# Shaping a minibinder against an Mth938-like domain

An arginine stands out on a helix of the target, an Mth938-like domain-containing protein from Gammaproteobacteria. It offers a partner both a charged tip to pair with and a long stem to lean against.

Target sequence: MDNQAGATIKKEVTDNLHIKSYAPNFFRLNDESEWHNTSILLQNKEVLTDTTLLPATFDEITEAHIQAWISRKPTLVLIGTGNKMEFLAPQWRALLYQNGIGVETMATESLCRTFAILAAEDRNALGVFFPIIEA

Starting minibinder, 91 residues: QIYEFFRFRLKDKDGKSLLLPLDKEEFDVFVDFFKSKGIPYLSEDSDNELAIIETDEDIYDLVLELLEENEETFGPHREEFLEKLEEFKKQ

In silico complex, binder last:
Amino acid sequence: MDNQAGATIKKEVTDNLHIKSYAPNFFRLNDESEWHNTSILLQNKEVLTDTTLLPATFDEITEAHIQAWISRKPTLVLIGTGNKMEFLAPQWRALLYQNGIGVETMATESLCRTFAILAAEDRNALGVFFPIIEA
Amino acid sequence: QIYEFFRFRLKDKDGKSLLLPLDKEEFDVFVDFFKSKGIPYLSEDSDNELAIIETDEDIYDLVLELLEENEETFGPHREEFLEKLEEFKKQ
Repeated sequence: MDNQAGATIKKEVTDNLHIKSYAPNFFRLNDESEWHNTSILLQNKEVLTDTTLLPATFDEITEAHIQAWISRKPTLVLIGTGNKMEFLAPQWRALLYQNGIGVETMATESLCRTFAILAAEDRNALGVFFPIIEA
Repeated sequence: QIYEFFRFRLKDKDGKSLLLPLDKEEFDVFVDFFKSKGIPYLSEDSDNELAIIETDEDIYDLVLELLEENEETFGPHREEFLEKLEEFKKQ
């Protein structure tokens, strides 16, 4: 696409992963990889699906998952809880807080938008994406 | 149905930056709006950073005008965009 006069336009390049597009049970990342019927964890240039790091659903989060996230030393954990925003159990929020890690939950659609911004800012955020499910 | 989103970055002459996530309809409105103001942009890049505009214009006023003129398009995310605008203003 051609650049036009009036303002300086610069292409910004980032290696950090984020969601480019999504659908029920589907994520496509900015590296064009496609992830179907699975939760995913994004941090910097890594995408992870290991069940020791994350469960299939938000309700299945255990202390072991939280400790695994803590060991990855993020500044912030953001959780896309699926179709609708849900609150993280107080004991898990407290555990993250005790380790200096902020945590926010939101609907997965919202996280796709928010995480793209955080990835561009190189914040070492850890994004936990539980898929949207068709009703 | 696959939902896509785009990133749109506006930078002023002092290096202050506003970065917005936009769906396709919102993105097209942003493109058309800035074209109409004589501020064209590059719409695509290989790394999913879809547009960056640097301008001497008042970004806060421009984006606020854009949101107000297109309430139907931006209604679902209006509060989010207004919060981003206030954060930008405070930089």

Every structure and binding effect described here is a computer prediction, with nothing measured.

That arginine is target R113, met at the start by binder P21, E26, H77 and E80. Nearby, binder Y3 and F5 form backbone hydrogen bonds with target Y22 and K20. Each step changes the incumbent, the best design so far. Residues belong to the binder unless marked as the target's.

## 1. P21E/E49W

What happens with P21E in the second strand and E49W in a loop? The modelled interface deteriorates, and no reliable pose emerges. P21 rests against target R113 and I117, so a charge may sit badly beside that isoleucine. E49W removes a like-charge encounter with target E12 but adds bulk, and either change could be responsible.

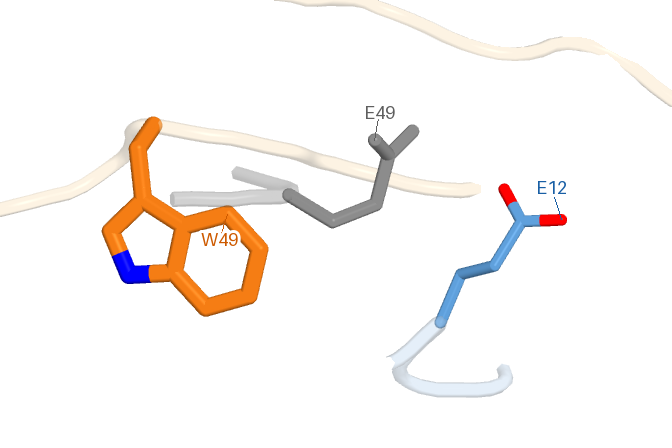
E49W near target E12, with the variant laid onto the earlier pose, the old side chain in gray, the new in orange and the target in blue. Each close-up shows one of several predicted models, with close polar atoms joined by dashes; the discussion ignores those that don't recur across predictions.

## 2. R7K/E54I

How does R7K in the first strand fare alongside the loop change E54I? Predicted binding is about the same, so the incumbent stays. R7 lies against target A116 and A120, whereas lysine meets target H18 in a shifted pose. I54 gives up a salt bridge to target K10 and a backbone bond to target T8. A new salt bridge from R9 to target D15 may help offset these losses.

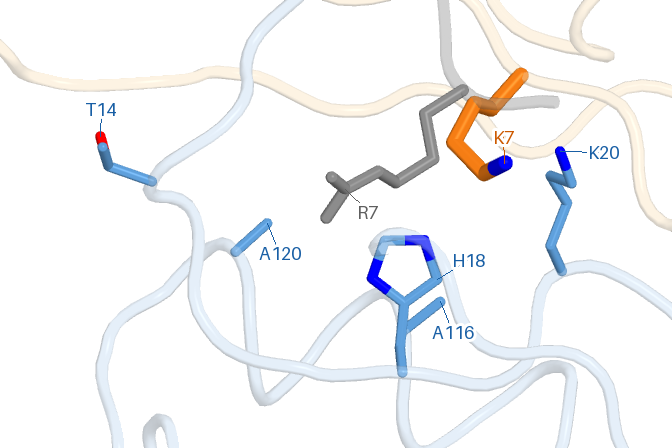
R7K among target T14, H18, K20, A116 and A120.

## 3. L20F/H77L/E86K

What do L20F/H77L/E86K, in a strand, a loop and a helix, do together? They make a poorer predicted binder that cannot be placed with confidence. L20 only grazes target I117, and E86 has no lasting contact. H77 sits against target R113, making the loss of its polar ring a plausible but unproven cause.

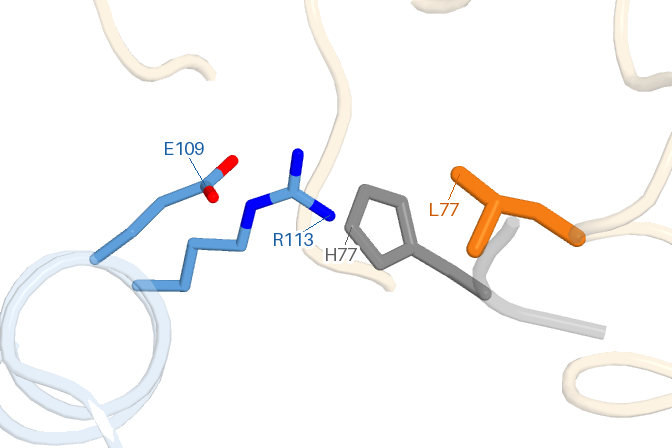
H77L beside target E109 and R113.

## 4. R7K/L20H/E49M

And if R7K comes with L20H and E49M? The modelled interface deteriorates, leaving the pose uncertain. Since R7K is tolerated in step 2, suspicion leans toward its companions. Histidine puts a polar ring in the second strand near target I117, while methionine replaces the acid beside target E12.

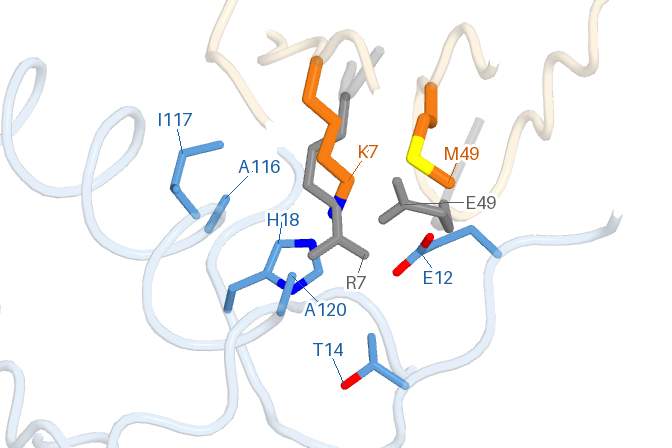
R7K and E49M with target E12, H18, A116, I117 and A120.

## 5. E4Q/F5R/H77Y

What follows from E4Q/F5R in the first strand, plus H77Y? This is a poorer predicted binder, with no dependable pose. F5 nestles against target I19, C112 and A116, a nonpolar patch that probably accommodates arginine badly. The contacts of E4 with target S21 and of H77 with target R113 are also at stake.

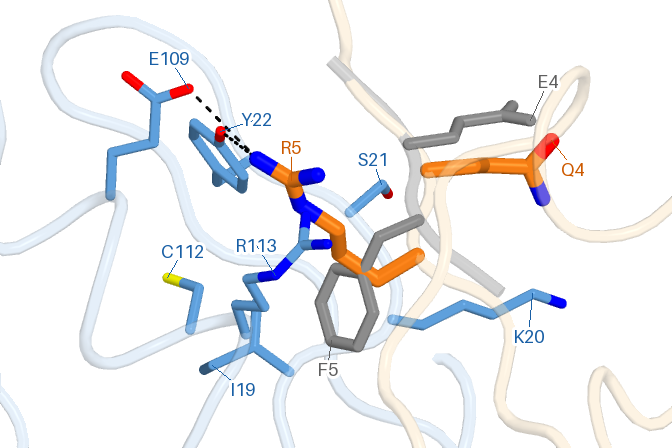
F5R and E4Q with target I19, K20, S21, Y22 and C112.

## 6. R9K/E26R

How does the design respond to R9K in the first strand and E26R in the first helix? Its modelled interface deteriorates, and no clear arrangement remains. Both original residues form salt bridges, R9 with target E12 and E26 with target R113. Lysine keeps its position's charge, but E26R could turn attraction into repulsion and seems the likelier cause.

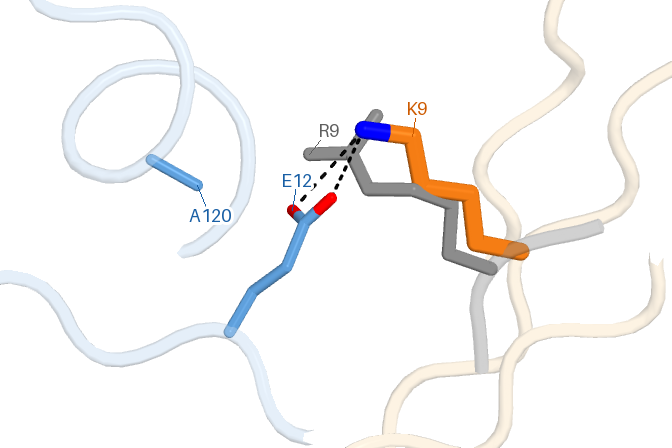
R9K near target E12 and A120.

## 7. I2Y/L42I

What comes of the loop changes I2Y/L42I? The result is a poorer predicted binder whose placement is unresolved. I2 touches target F26, and L42 touches target I9. A larger ring or a relocated branch might spoil these nonpolar fits, but the contacts cannot say which.

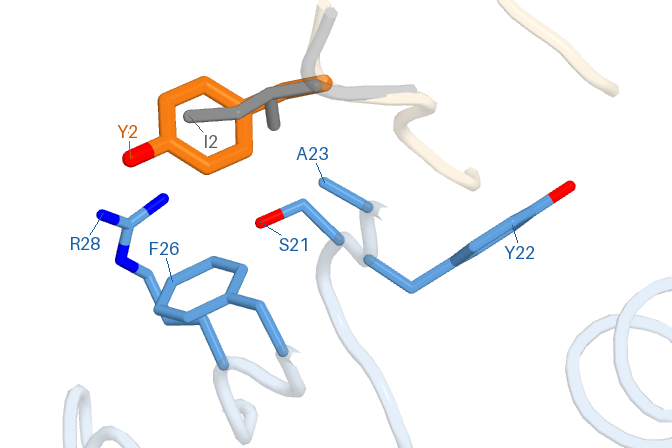
I2Y with target S21, Y22, A23, F26 and R28.

## 8. Y41R/H77N/F81L

Where do the loop changes Y41R/H77N lead, together with F81L in the fourth helix? The modelled interface deteriorates, with no trustworthy pose. Y41 brushes target M1 and I9, while H77 and, faintly, F81 meet target R113. Removing these rings may reduce support around the arginine or disturb the binder's own packing.

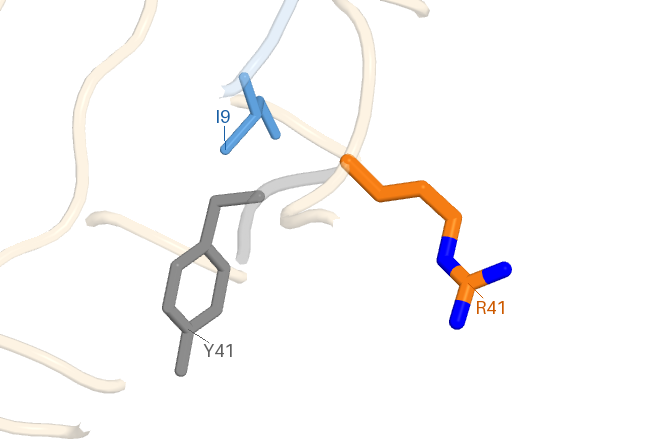
Y41R near target I9.

## 9. P40L/E49G

What is the effect of P40L/E49G, both in loops? The modelled interface holds roughly level, and the starting design remains the incumbent. L40 settles against target I9, which proline only skims, and G49 withdraws from the acidic target E12. These apparent gains may be cancelled by the loss of F5's backbone bond to target K20.

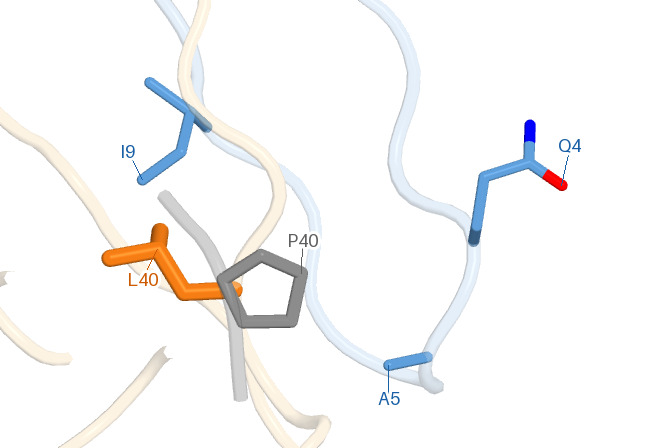
P40L with target Q4, A5 and I9.

## 10. A51I/K84Y

What about A51I in the third strand with K84Y in the fourth helix? The modelled interface improves, and this design becomes the incumbent. Neither original residue holds a target contact, nor does I51, while Y84 just reaches target T114 and I117.

The pose shifts, bringing R7 against target H18, L42 against target A7 and E44 against target I9. Isoleucine suits strands and may steady this one, but the direct contacts explain little, and neither change can claim the gain alone.

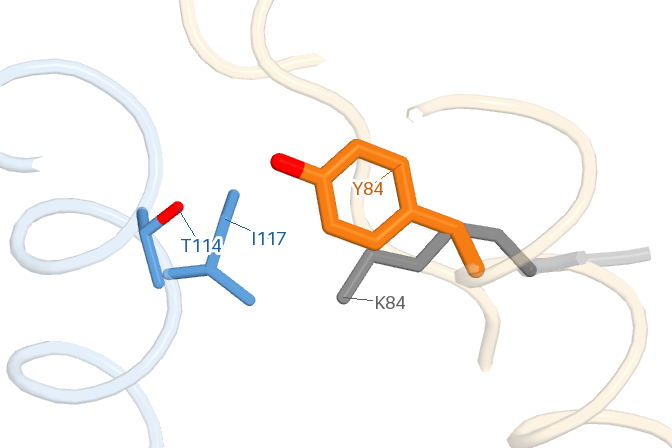
K84Y beside target T114 and I117.

## 11. E44P/F81A/Y84K

What if the loop change E44P joins F81A and the reversal Y84K? The variant is a poorer predicted binder than the incumbent. Position 44 leaves target I9, and positions 81 and 84 lose their light touches on the target helix. As the pose moves, F5 parts from target I19 and A116. With the other changes present, this does not isolate the value of Y84.

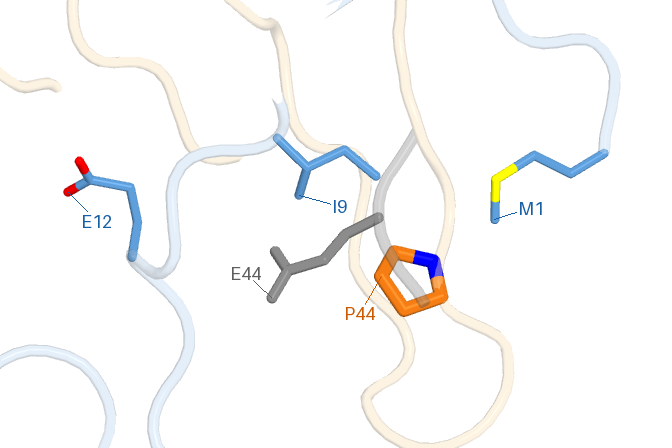
E44P with target M1, I9 and E12.

## 12. R7W/H77L

How does R7W/H77L compare? The modelled interface deteriorates. Tryptophan keeps arginine's contacts with target H18 and A116, but leucine cannot make the hydrogen bond that H77 now forms with target R113. In the altered pose, F5 slips off target I19 and A116, and L19 leaves target I117. Preserving local contacts evidently need not preserve their neighbours.

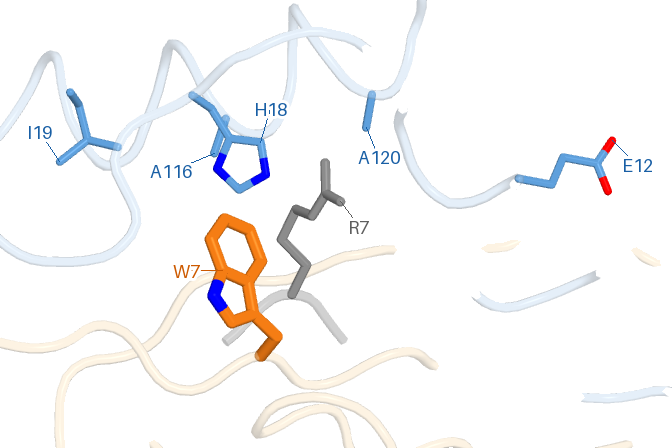
R7W among target E12, H18, I19, A116 and A120.

## 13. E44K/D45N

What happens when E44K/D45N replaces adjacent loop acids? A poorer predicted binder results. E44 leans on target I9 and D45 grazes it, whereas neither replacement keeps a contact. F5 again loses target I19 and A116, suggesting that this loop influences packing elsewhere, by a route the contacts do not reveal.

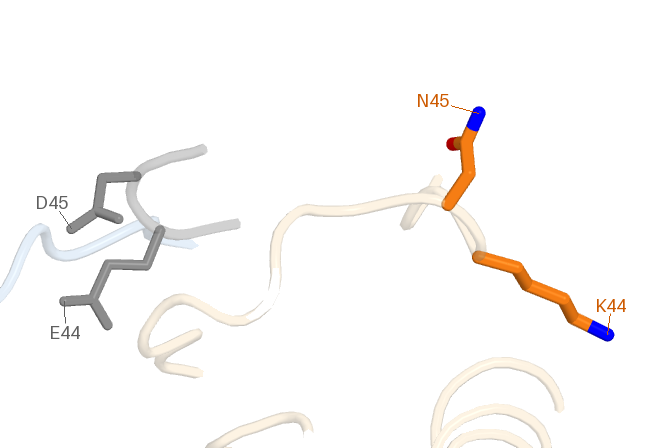
E44K and D45N, with the old binder laid onto the new pose and no target residue near enough to draw.

## 14. Q1V/Y3R

What does Q1V/Y3R do at the start of the chain? The modelled interface deteriorates sharply, and no convincing pose is found. Q1 has only glancing contacts, but Y3 both lies against target Y22 and pairs with its backbone. Arginine could make the same backbone bond, so the lost aromatic packing is a reasonable suspect.

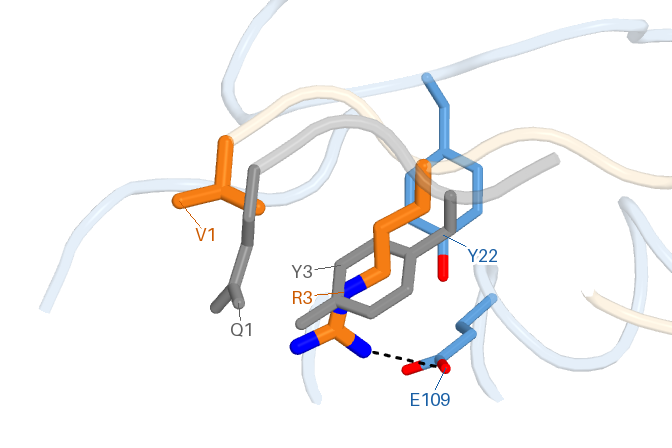
Y3R and Q1V with target Y22 and E109.

## 15. S43D/H77N

How do the loop changes S43D/H77N turn out? They give a poorer predicted binder. D43 loses serine's faint contacts with target G6, A7 and I9. N77, though polar, fails to keep the hydrogen bond to target R113, perhaps for lack of histidine's reach and shape. The binder also shifts, separating I2 from target F26 and F5 from target I19 and A116.

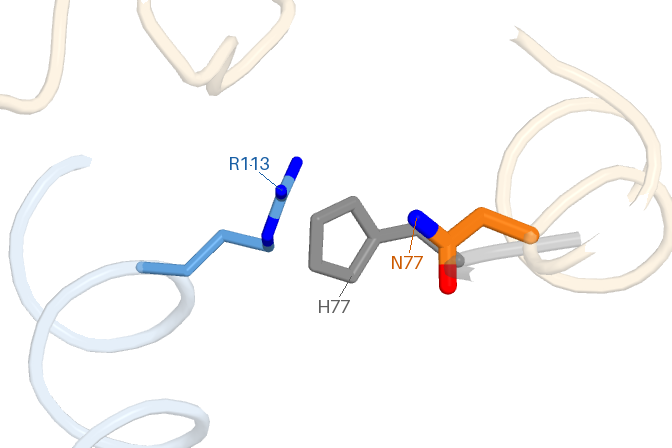
H77N beside target R113.

## 16. L20D/D45H

What about L20D in the second strand with D45H in a loop? This is a far poorer predicted binder, without a settled pose. The old contacts, L20 with target I117 and D45 with target I9, seem too light to explain it. Every variant replacing L20 has lost ground, so this leucine may support the binder's fold, although it never changes alone.

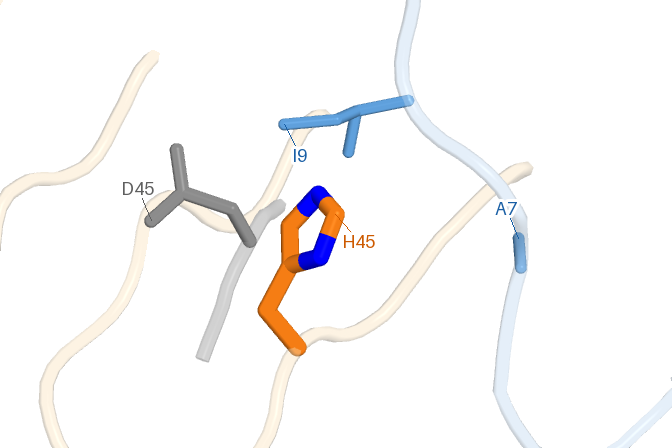
D45H near target A7 and I9, with the variant laid onto the earlier pose.

## 17. F6E/P76K

What follows from F6E in the first strand and P76K in a loop? The modelled interface improves greatly, and both changes enter the incumbent. F6 has no stable target partner, but E6 lies along target K11 and forms a salt bridge with target K20. Position 76 has no lasting contact before or after.

The pose shifts: R7 gains a backbone bond with target E12, and F5 adds packing against target K20, while L42 and E44 release target A7 and I9. An acid among lysines is an appealing explanation, though removing the proline may also contribute.

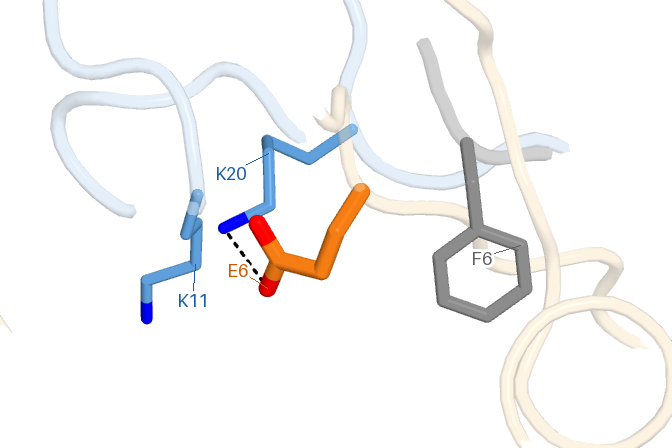
F6E with target K11 and K20.

## 18. Q1G/F8Y/L10I

How does Q1G fare with F8Y/L10I in the first strand? The design is a better predicted binder and takes over as incumbent. Y8 keeps phenylalanine's contacts with target I9 and K11, and I10 stays on target I9. G1 still brushes target Y22 and A23, but no longer target P24. Such similar contacts leave the gain unexplained, though isoleucine's preference for strands could play a part.

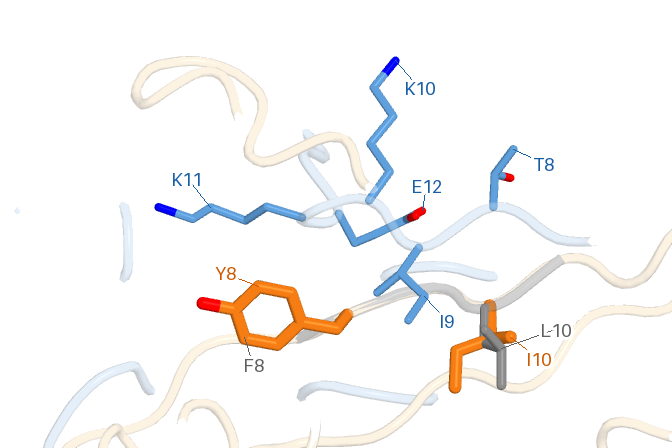
F8Y and L10I along target T8, I9, K10, K11 and E12.

## The resulting design

The best design comes from step 18 and carries Q1G/F6E/F8Y/L10I/A51I/P76K/K84Y. It is a far better predicted binder than the start, with a confidently modelled interface.

Final sequence: GIYEFERYRIKDKDGKSLLLPLDKEEFDVFVDFFKSKGIPYLSEDSDNELIIIETDEDIYDLVLELLEENEETFGKHREEFLEYLEEFKKQ

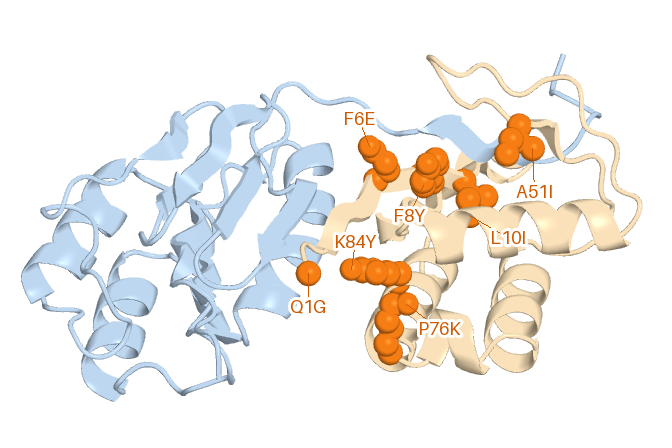
The whole final complex, with the target pale blue, the binder pale orange and side chains that differ from the start as orange spheres.

## What this target wants from a binder

The predictions favor extensive backbone pairing. Y3 and F5 bond with target Y22 and K20, and R7, R9 and K11 continue along target E12, K10 and T8. N48, I51 and I53 hold the same stretch through target K11, I9 and A7.

For side chains, they favor aromatics at positions 3 and 5, facing target Y22 and the patch around target I19 and A116. Largely nonpolar Y8, I10, F30, F34 and I53 surround target I9, while L19, P21 and Y84 cover target I117. Charges are complementary: E4 meets target R28, E6 target K20, R9 target E12 and E80 target R113, where H77 adds a hydrogen bond.

Because changes always come in groups, the cautions are inferences. The predictions argue against arginine at positions 3, 5 or 26, against replacing L20, P21 or H77, and against changes anywhere that draw F5 away from its nonpolar patch.